The target was the energy transducer TonB from Parashewanella hymeniacidonis.

Target sequence: MPINAAGKFNQYWITEKDQQNTILTLKQRNLLQKHSVKVVATYLVDSNGNVYDVKITESNGEGLFAEKVKLSLQRRVYKPAKTNPNRQPVYNRSQAEFAINKK

Starting antibody Fv, numbered sequentially along each chain: VH: EVQLVESGGGLVQPGGSLRLSCAASGYTISYYSLNWVRQAPGKGLEWVGRIYAYAKSTQYSGKFKGRFTISADTSKNTAYLQMNSLRAEDTAVYYCARGNVDGWIAGDVWGQGTLVTVSS VL: DIQMTQSPSSLSASVGDRVTITCRSSQSLLDNNGNNLLEWYQQKPGKAPKLLIYKASSLQSGVPSRFSGSGSGTDFTLTISSLQPEDFATYYCFQNLFPPLTFGQGTKVEIK

Co-folded model of the target and the binder:
Amino acid sequence: MPINAAGKFNQYWITEKDQQNTILTLKQRNLLQKHSVKVVATYLVDSNGNVYDVKITESNGEGLFAEKVKLSLQRRVYKPAKTNPNRQPVYNRSQAEFAINKK
Amino acid sequence: EVQLVESGGGLVQPGGSLRLSCAASGYTISYYSLNWVRQAPGKGLEWVGRIYAYAKSTQYSGKFKGRFTISADTSKNTAYLQMNSLRAEDTAVYYCARGNVDGWIAGDVWGQGTLVTVSS
Amino acid sequence: DIQMTQSPSSLSASVGDRVTITCRSSQSLLDNNGNNLLEWYQQKPGKAPKLLIYKASSLQSGVPSRFSGSGSGTDFTLTISSLQPEDFATYYCFQNLFPPLTFGQGTKVEIK
């Protein structure tokens, strides 16, 4: 049974592979000129360190970054932390922030 | 100006149903999360659930599992709380509150609340 | 579920007093970016709650500077440096880290 590991995720799983696409659409760039964009997601890490059940639960980005975050999480791979020898599946919450330097 | 207005509360018998509305103005409801929070008379605040309408993502307190459903109609800029199989302990003022991830906030704007009374 | 426990449940104070309310969570409220997802709300009778503090220590726009928040991880504090007549209310802490989102039981601040 997966447990809620928000606030203690690193006791269970450590990031092994994390690739991020840095290419932005014109709409995404234009929004970032106005303000930074934050995206919140929840997801499951299974006993093999693979990500499932990704849900985008909040954003201030008018939905423009939701797919980018979802794809990034779906491609992420974790390895068990030393404190997790039994490979306990967990739910996690994470947030991403997108910004460009305006100065 | 950003405003939220709840409506649809009233008196209902146990086992009955009600649908509450949360009408938003001054912003687009689908671009922010929206929380339902209730407060029984003389008691504290209790989170009911949340919707992020853009992604059709909903989350609920397990206390209400299967009885309450949160939805939104983006064309009316309105969120809904459908309450079924109502019990006396569901008597409360129900609030909606706008979430704002800029500050990781669950309720930066609140409605005035609508009273639901479940009594025979 | 993340349990939120406030202390005290009520207190009596005079105008001008320094008031301290504590909140403890059953697990850390730190997110993956180091933010403490702890909010403080004020509620007066018959009114909706009003946000005072977010991210444990950030003051919401329009809230008087006599309100401050501190703490990290599991232990948090709301402080009113010099209590005013309009501050007699019930105060709630709230975690926004992971569903189900949860409030503390509240602290009623009354006139002595």

All structures and outcomes here were predicted by computation, and none was measured in an experiment.

## Step 1: heavy-chain Ile105

The first mutation was heavy-chain Ile105 to Tyr, in CDR-H3, where the isoleucine only grazed target Glu58. The variant scored far below the starting design, which remained the baseline. It could not be placed reliably on the target, so no contacts explained the loss, though the ring may have been too bulky.

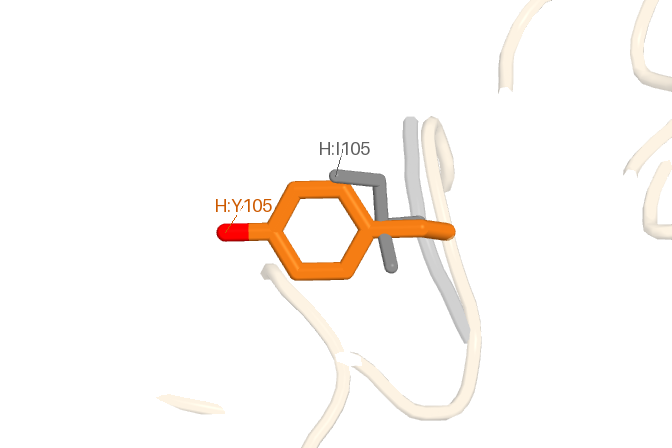
Heavy-chain Ile105 to Tyr laid onto the earlier pose, with the old side chain gray and the new one orange; target residues, blue in close-ups, are too distant to appear. Each close-up shows one of several predicted models, with close polar atoms joined by dashes; only those that persist from model to model count as bonds in the text.

## Step 2: heavy-chain Tyr54

Heavy-chain Tyr54 to Gly removed a CDR-H2 ring that rested against target Gly63. The result was a predicted gain, and the variant became the baseline. Gly54 hardly reached Gly63, but heavy-chain Tyr52 gained a hydrogen bond to that residue's backbone, and heavy-chain Ala55 met target Ile56. Removing the ring probably let the loop settle closer.

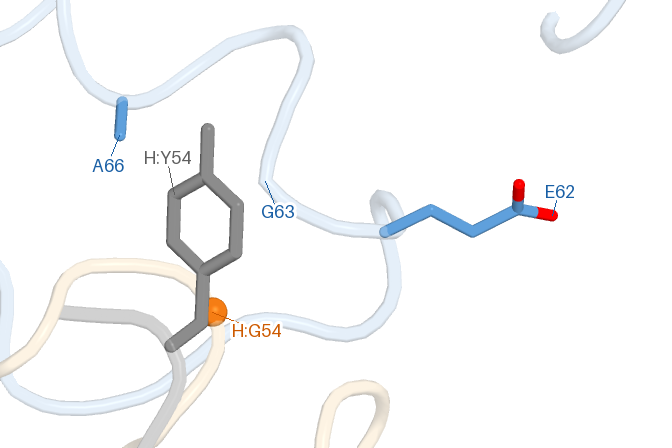
Heavy-chain Tyr54 to Gly beside target Glu62, Gly63 and Ala66.

## Step 3: light-chain Asp31

Light-chain Asp31 to Asn neutralized a CDR-L1 residue that lay against target Gln95 and hydrogen-bonded to it. The modelled interaction got much weaker, and Asp31 stayed. No dependable pose emerged. Since the two side chains are similar in size, the negative charge may have mattered, perhaps because target Arg93 was nearby.

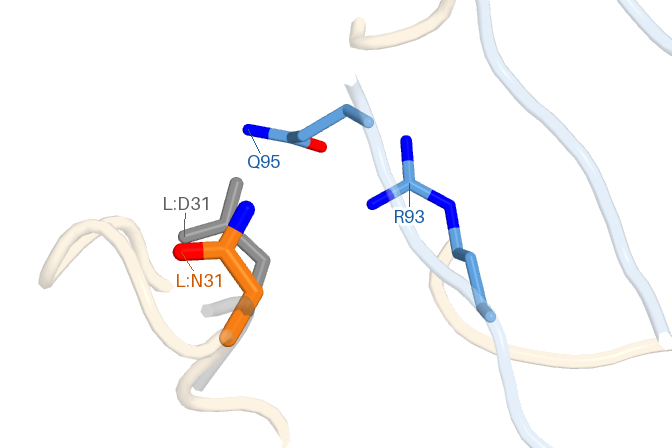
Light-chain Asp31 to Asn laid onto the earlier pose, with target Arg93 and Gln95.

## Step 4: heavy-chain Tyr52

Next came heavy-chain Tyr52 to Trp, in CDR-H2. The tyrosine lay along target Ile56 through Ser59 and hydrogen-bonded to the backbone of target Gly63. A large predicted loss left the baseline unchanged. The variant's placement was uncertain, but tryptophan is larger and lacks the hydroxyl, so it probably could not reproduce that fit.

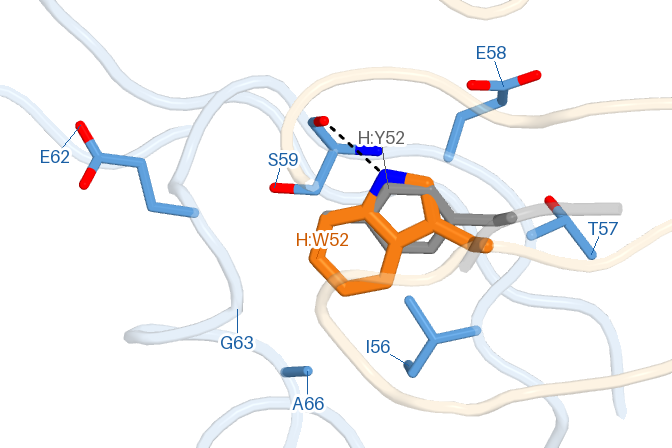
Heavy-chain Tyr52 to Trp, with target Ile56 through Ser59 and Gly63.

## Step 5: heavy-chain Tyr31

Heavy-chain Tyr31 to Met replaced a CDR-H1 ring that leaned on target Glu62. The variant scored level with the baseline and was not kept. Methionine made the same contact, suggesting that an aromatic ring was not required for it.

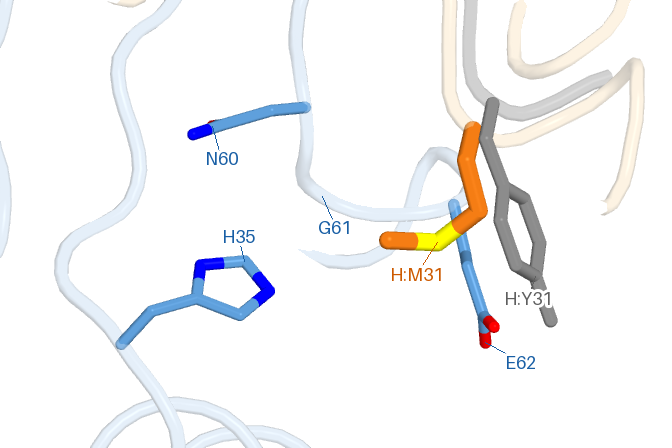
Heavy-chain Tyr31 to Met near target His35, Asn60, Gly61 and Glu62.

## Step 6: heavy-chain Gly103

Heavy-chain Gly103 to Leu added a side chain at a CDR-H3 position with no lasting target contact. This was predicted to strengthen binding greatly, and it entered the baseline.

Leu103 made no lasting contact either. Elsewhere, heavy-chain Tyr31 now met target Asn60 and Gly61, and heavy-chain Tyr52 pressed against target Gly63, while heavy-chain Thr58 lost a backbone hydrogen bond to target Lys55. The effect appeared indirect: replacing a flexible glycine may have steadied the loop.

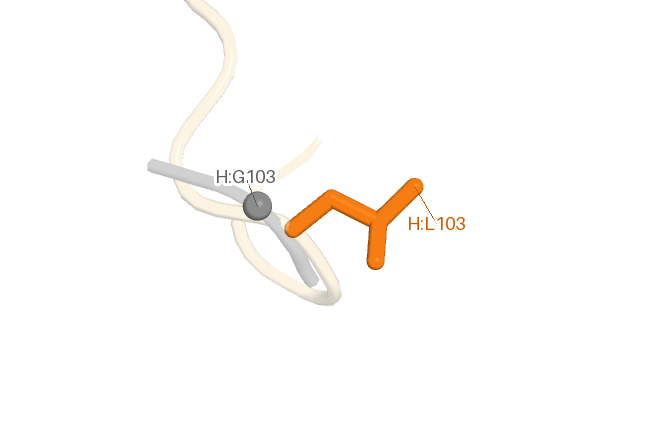
Heavy-chain Gly103 to Leu, with no target residue near enough to draw.

## Step 7: heavy-chain Ser57

Heavy-chain Ser57 to Asp put a charge on a CDR-H2 residue that hydrogen-bonded to the backbone of target Ile56. Predicted binding was essentially unchanged, and the baseline kept serine. Aspartate preserved the bond, contacted target Lys55 and formed a salt bridge with target Lys70. Losses elsewhere, including the hydrogen bond from heavy-chain Ser33 to target Glu58, may have offset these additions.

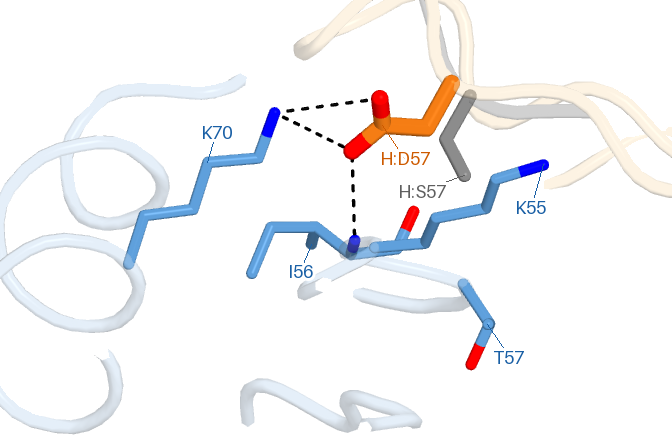
Heavy-chain Ser57 to Asp, with target Lys55, Ile56, Thr57 and Lys70.

## Step 8: heavy-chain Ala55, Ser57 and Gly99

Three heavy-chain mutations came together: Ala55 to Tyr, Ser57 to Asp and Gly99 to Ser. Ala55 touched target Ile56, Ser57 bonded to its backbone, and Gly99 in CDR-H3 brushed target Glu58. The combination scored above the baseline, and all three were carried forward.

Tyr55 reached from target Ile56 to the helix residues Ala66, Glu67 and Lys70, hydrogen-bonding to Glu67. Asp57 kept the backbone bond and lay against target Lys55 and Ile56, while Ser99 remained marginal. The tyrosine's wider coverage was a plausible cause, but it was never tested alone.

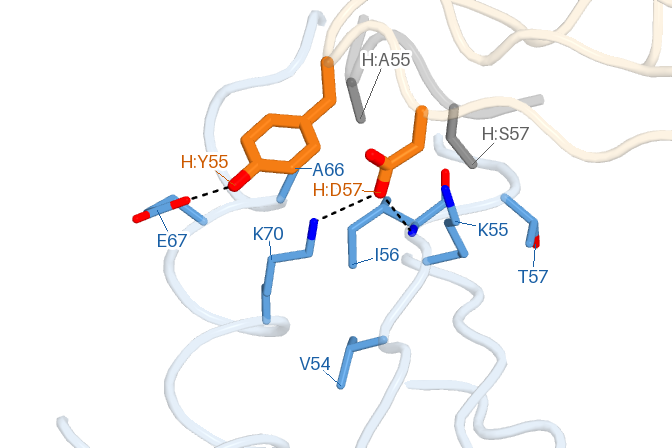
Heavy-chain Ala55 to Tyr and Ser57 to Asp, with target Lys55, Ile56, Ala66, Glu67 and Lys70.

## Step 9: heavy-chain Tyr52

Heavy-chain Tyr52 to Arg replaced a ring that by now touched target Ile56, Glu58, Ser59 and Gly63 and hydrogen-bonded to the backbone of Glu62 and Gly63. The variant was expected to be a much weaker binder and was dropped. Arginine retained only the Glu58 contact, and heavy-chain Tyr55 lost its hold on target Glu67 and Lys70. A flexible, charged chain seemed a poor substitute for the flat ring.

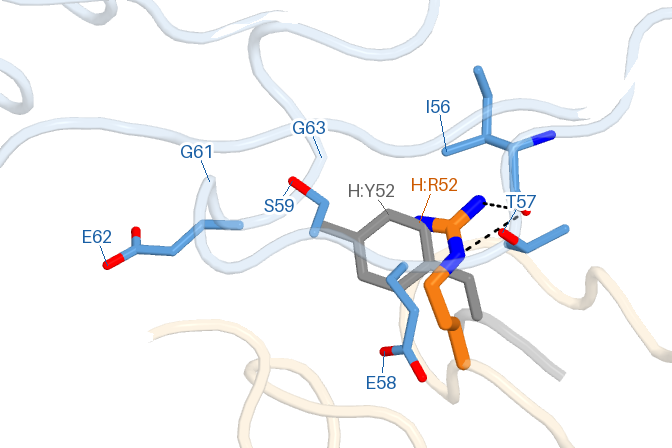
Heavy-chain Tyr52 to Arg beside target Ile56 through Ser59, Glu62 and Gly63.

## Step 10: heavy-chain Tyr52, light-chain Asp31 and Asn33

Heavy-chain Tyr52 to Asn was combined with light-chain Asp31 to Leu and Asn33 to Tyr. Tyr52 spanned the target's Ile56 strand and Gly63 loop; in CDR-L1, Asp31 touched target Gln95 and Asn33 skimmed it. The predicted loss was large, and none was kept.

Asn52 scarcely reached the strand, Leu31 contacted target Arg93 instead of Gln95, and Tyr33 found no stable partner. Losing the Tyr52 ring probably contributed, though the effects could not be separated here.

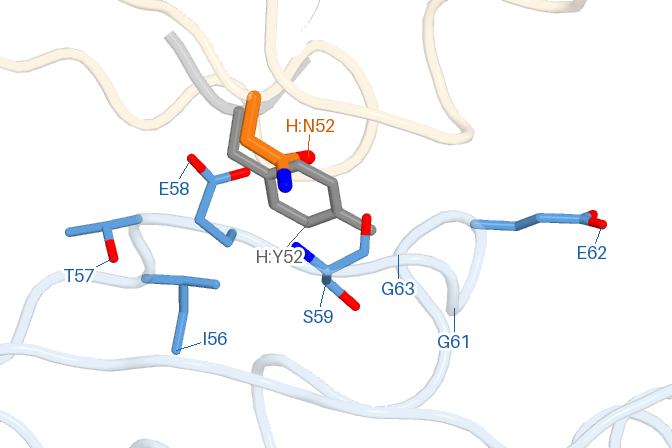
Heavy-chain Tyr52 to Asn, with target Ile56 through Ser59 and Gly61 through Gly63.

## Step 11: heavy-chain Tyr52, Ser99 and Asp102

The heavy-chain mutations were Tyr52 to Asn, Ser99 to Gly and Asp102 to Glu. Tyr52 covered the same strand and loop, Ser99 grazed target Glu58, and Asp102 in CDR-H3 hydrogen-bonded to target Asn60 and, through its backbone, Lys38. The variant scored far below the baseline and was set aside.

Glu102 preserved both bonds and Gly99 gave up only a faint contact, whereas Asn52 lost nearly all the tyrosine's contacts. Heavy-chain Tyr31 also left target His35 and Asn60. Position 52 was the likeliest cause, although not an isolated one.

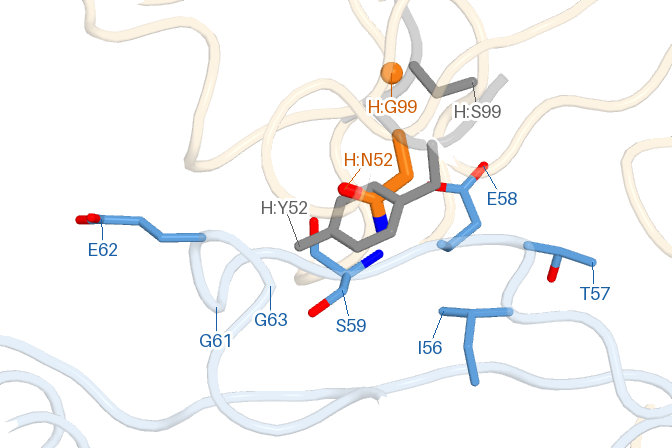
Heavy-chain Tyr52 to Asn and Ser99 to Gly near target Ile56, Glu58, Ser59 and Gly63.

## Step 12: heavy-chain Arg50 and Tyr52, light-chain Phe98

Heavy-chain Arg50 to Lys and Tyr52 to Trp accompanied light-chain Phe98 to Tyr. In CDR-H2, Arg50 formed a salt bridge with target Glu58, and Tyr52 bonded to the target loop's backbone. Phe98 in CDR-L3 nestled among target Asn4, Ala6, Thr42 and Tyr91 through Arg93. Together the mutations were predicted to weaken binding sharply, so the baseline stood.

Lys50 kept the salt bridge, and Tyr98 lost only Ala6. Trp52 still made broad contact but lacked the hydrogen bonds to target Glu62 and Gly63. Given step 4, tryptophan alone could have accounted for the loss.

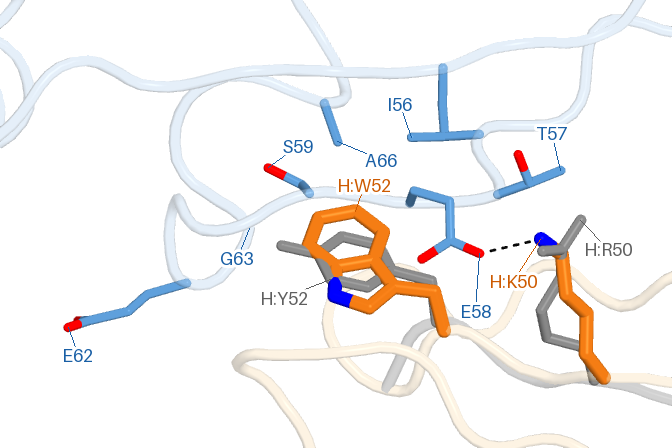
Heavy-chain Tyr52 to Trp and Arg50 to Lys, with target Ile56 through Ser59, Glu62, Gly63 and Ala66.

## Step 13: heavy-chain Asp57

Heavy-chain Asp57 to Ser reverted a residue that touched target Lys55 and Ile56 and bonded to the Ile56 backbone. The modelled interaction held about steady, and Asp57 stayed. Serine kept the hydrogen bond without the extra packing. The gain in step 8 therefore probably came from heavy-chain Tyr55, Ser99 or both.

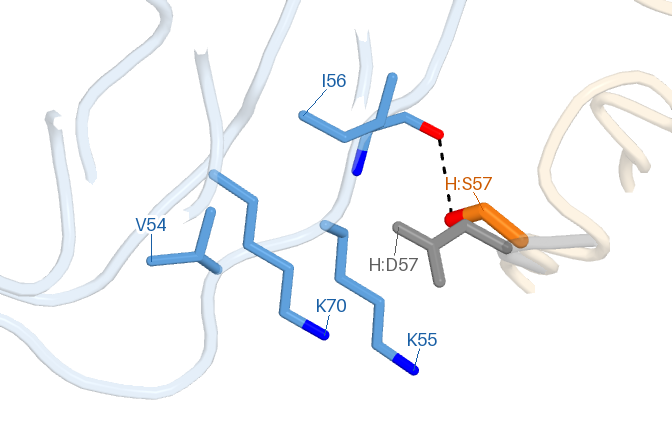
Heavy-chain Asp57 to Ser beside target Val54, Lys55, Ile56 and Lys70.

## Step 14: heavy-chain Tyr52, Tyr55 and Val101

This step combined heavy-chain Tyr52 to Asn, Tyr55 to Ser and Val101 to Pro. The tyrosines covered the target's Ile56 strand, Gly63 loop and Glu67 helix. Val101 in CDR-H3 lay along target Glu58 through Asn60, its backbone bonding to target Lys38. The variant scored below the baseline and was discarded.

Asn52 made only glancing contacts, Ser55 lost the helix, and Pro101 lost Asn60 and the Lys38 bond. Any of these could have contributed; the contacts did not explain why the drop was milder than in the other Asn52 variants.

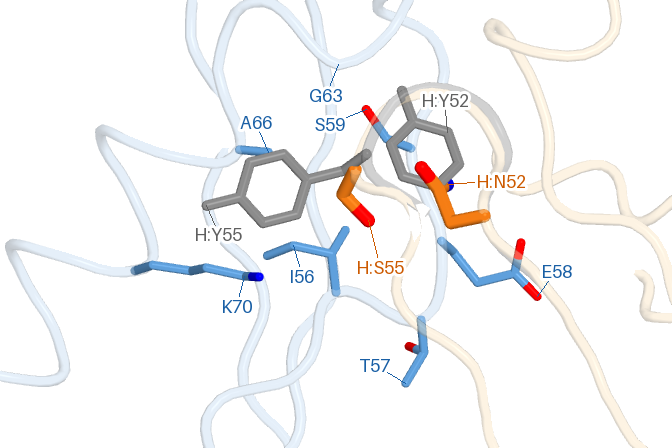
Heavy-chain Tyr52 to Asn and Tyr55 to Ser, with target Ile56 through Ser59, Gly63, Ala66 and Lys70.

## Step 15: light-chain Asp31

Light-chain Asp31 to Leu was tried alone, replacing the acid that rested against target Gln95. A predicted loss followed, and the baseline was retained. Leucine contacted target Arg93 instead, and light-chain Gln27 lost touch with target Asn4. As with asparagine, removing the negative charge was a possible cause.

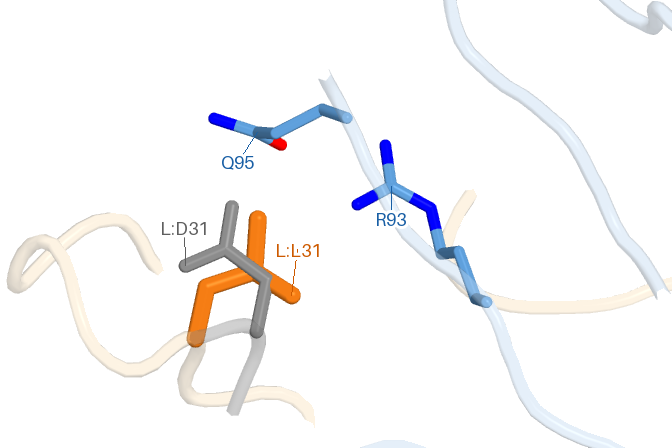
Light-chain Asp31 to Leu, with target Arg93 and Gln95.

## The resulting design

The best design came from step 8 and carried heavy-chain Tyr54 to Gly, Ala55 to Tyr, Ser57 to Asp, Gly99 to Ser and Gly103 to Leu. It scored far above the start, with a confidently predicted interface.

Final sequence: VH: EVQLVESGGGLVQPGGSLRLSCAASGYTISYYSLNWVRQAPGKGLEWVGRIYAGYKDTQYSGKFKGRFTISADTSKNTAYLQMNSLRAEDTAVYYCARSNVDLWIAGDVWGQGTLVTVSS VL: DIQMTQSPSSLSASVGDRVTITCRSSQSLLDNNGNNLLEWYQQKPGKAPKLLIYKASSLQSGVPSRFSGSGSGTDFTLTISSLQPEDFATYYCFQNLFPPLTFGQGTKVEIK

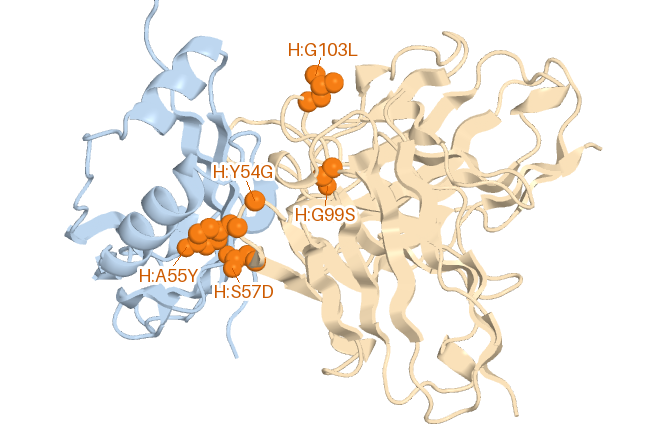
The final complex, with the target pale blue, the binder pale orange and the side chains that differ from the start as orange spheres.

## What the predictions favored

The modelled interface centred on the target's Lys55 to Ser59 strand and the loop after it. There, the predictions favored tyrosine at heavy-chain 52, combining a flat ring with hydrogen bonds to the target backbone. They also favored glycine over tyrosine at heavy-chain 54 and leucine over glycine at heavy-chain 103, both probably through loop shape. Heavy-chain Tyr55 extended the interface to the target helix, though its individual benefit was inferred. Light-chain 31, near target Arg93 and Gln95, did best with aspartate.

Other contacts came from heavy-chain Arg50 pairing with target Glu58, heavy-chain Val101, Asp102 and Trp104 around target Lys38, and aromatic light-chain Phe98 beside target Tyr91, but none was varied alone. Heavy-chain 57 accepted serine or aspartate, and heavy-chain 31 tolerated methionine when tested.

The predictions argued against replacing heavy-chain Tyr52, even with another aromatic residue, against neutralizing light-chain Asp31, and against placing a tyrosine at heavy-chain 105.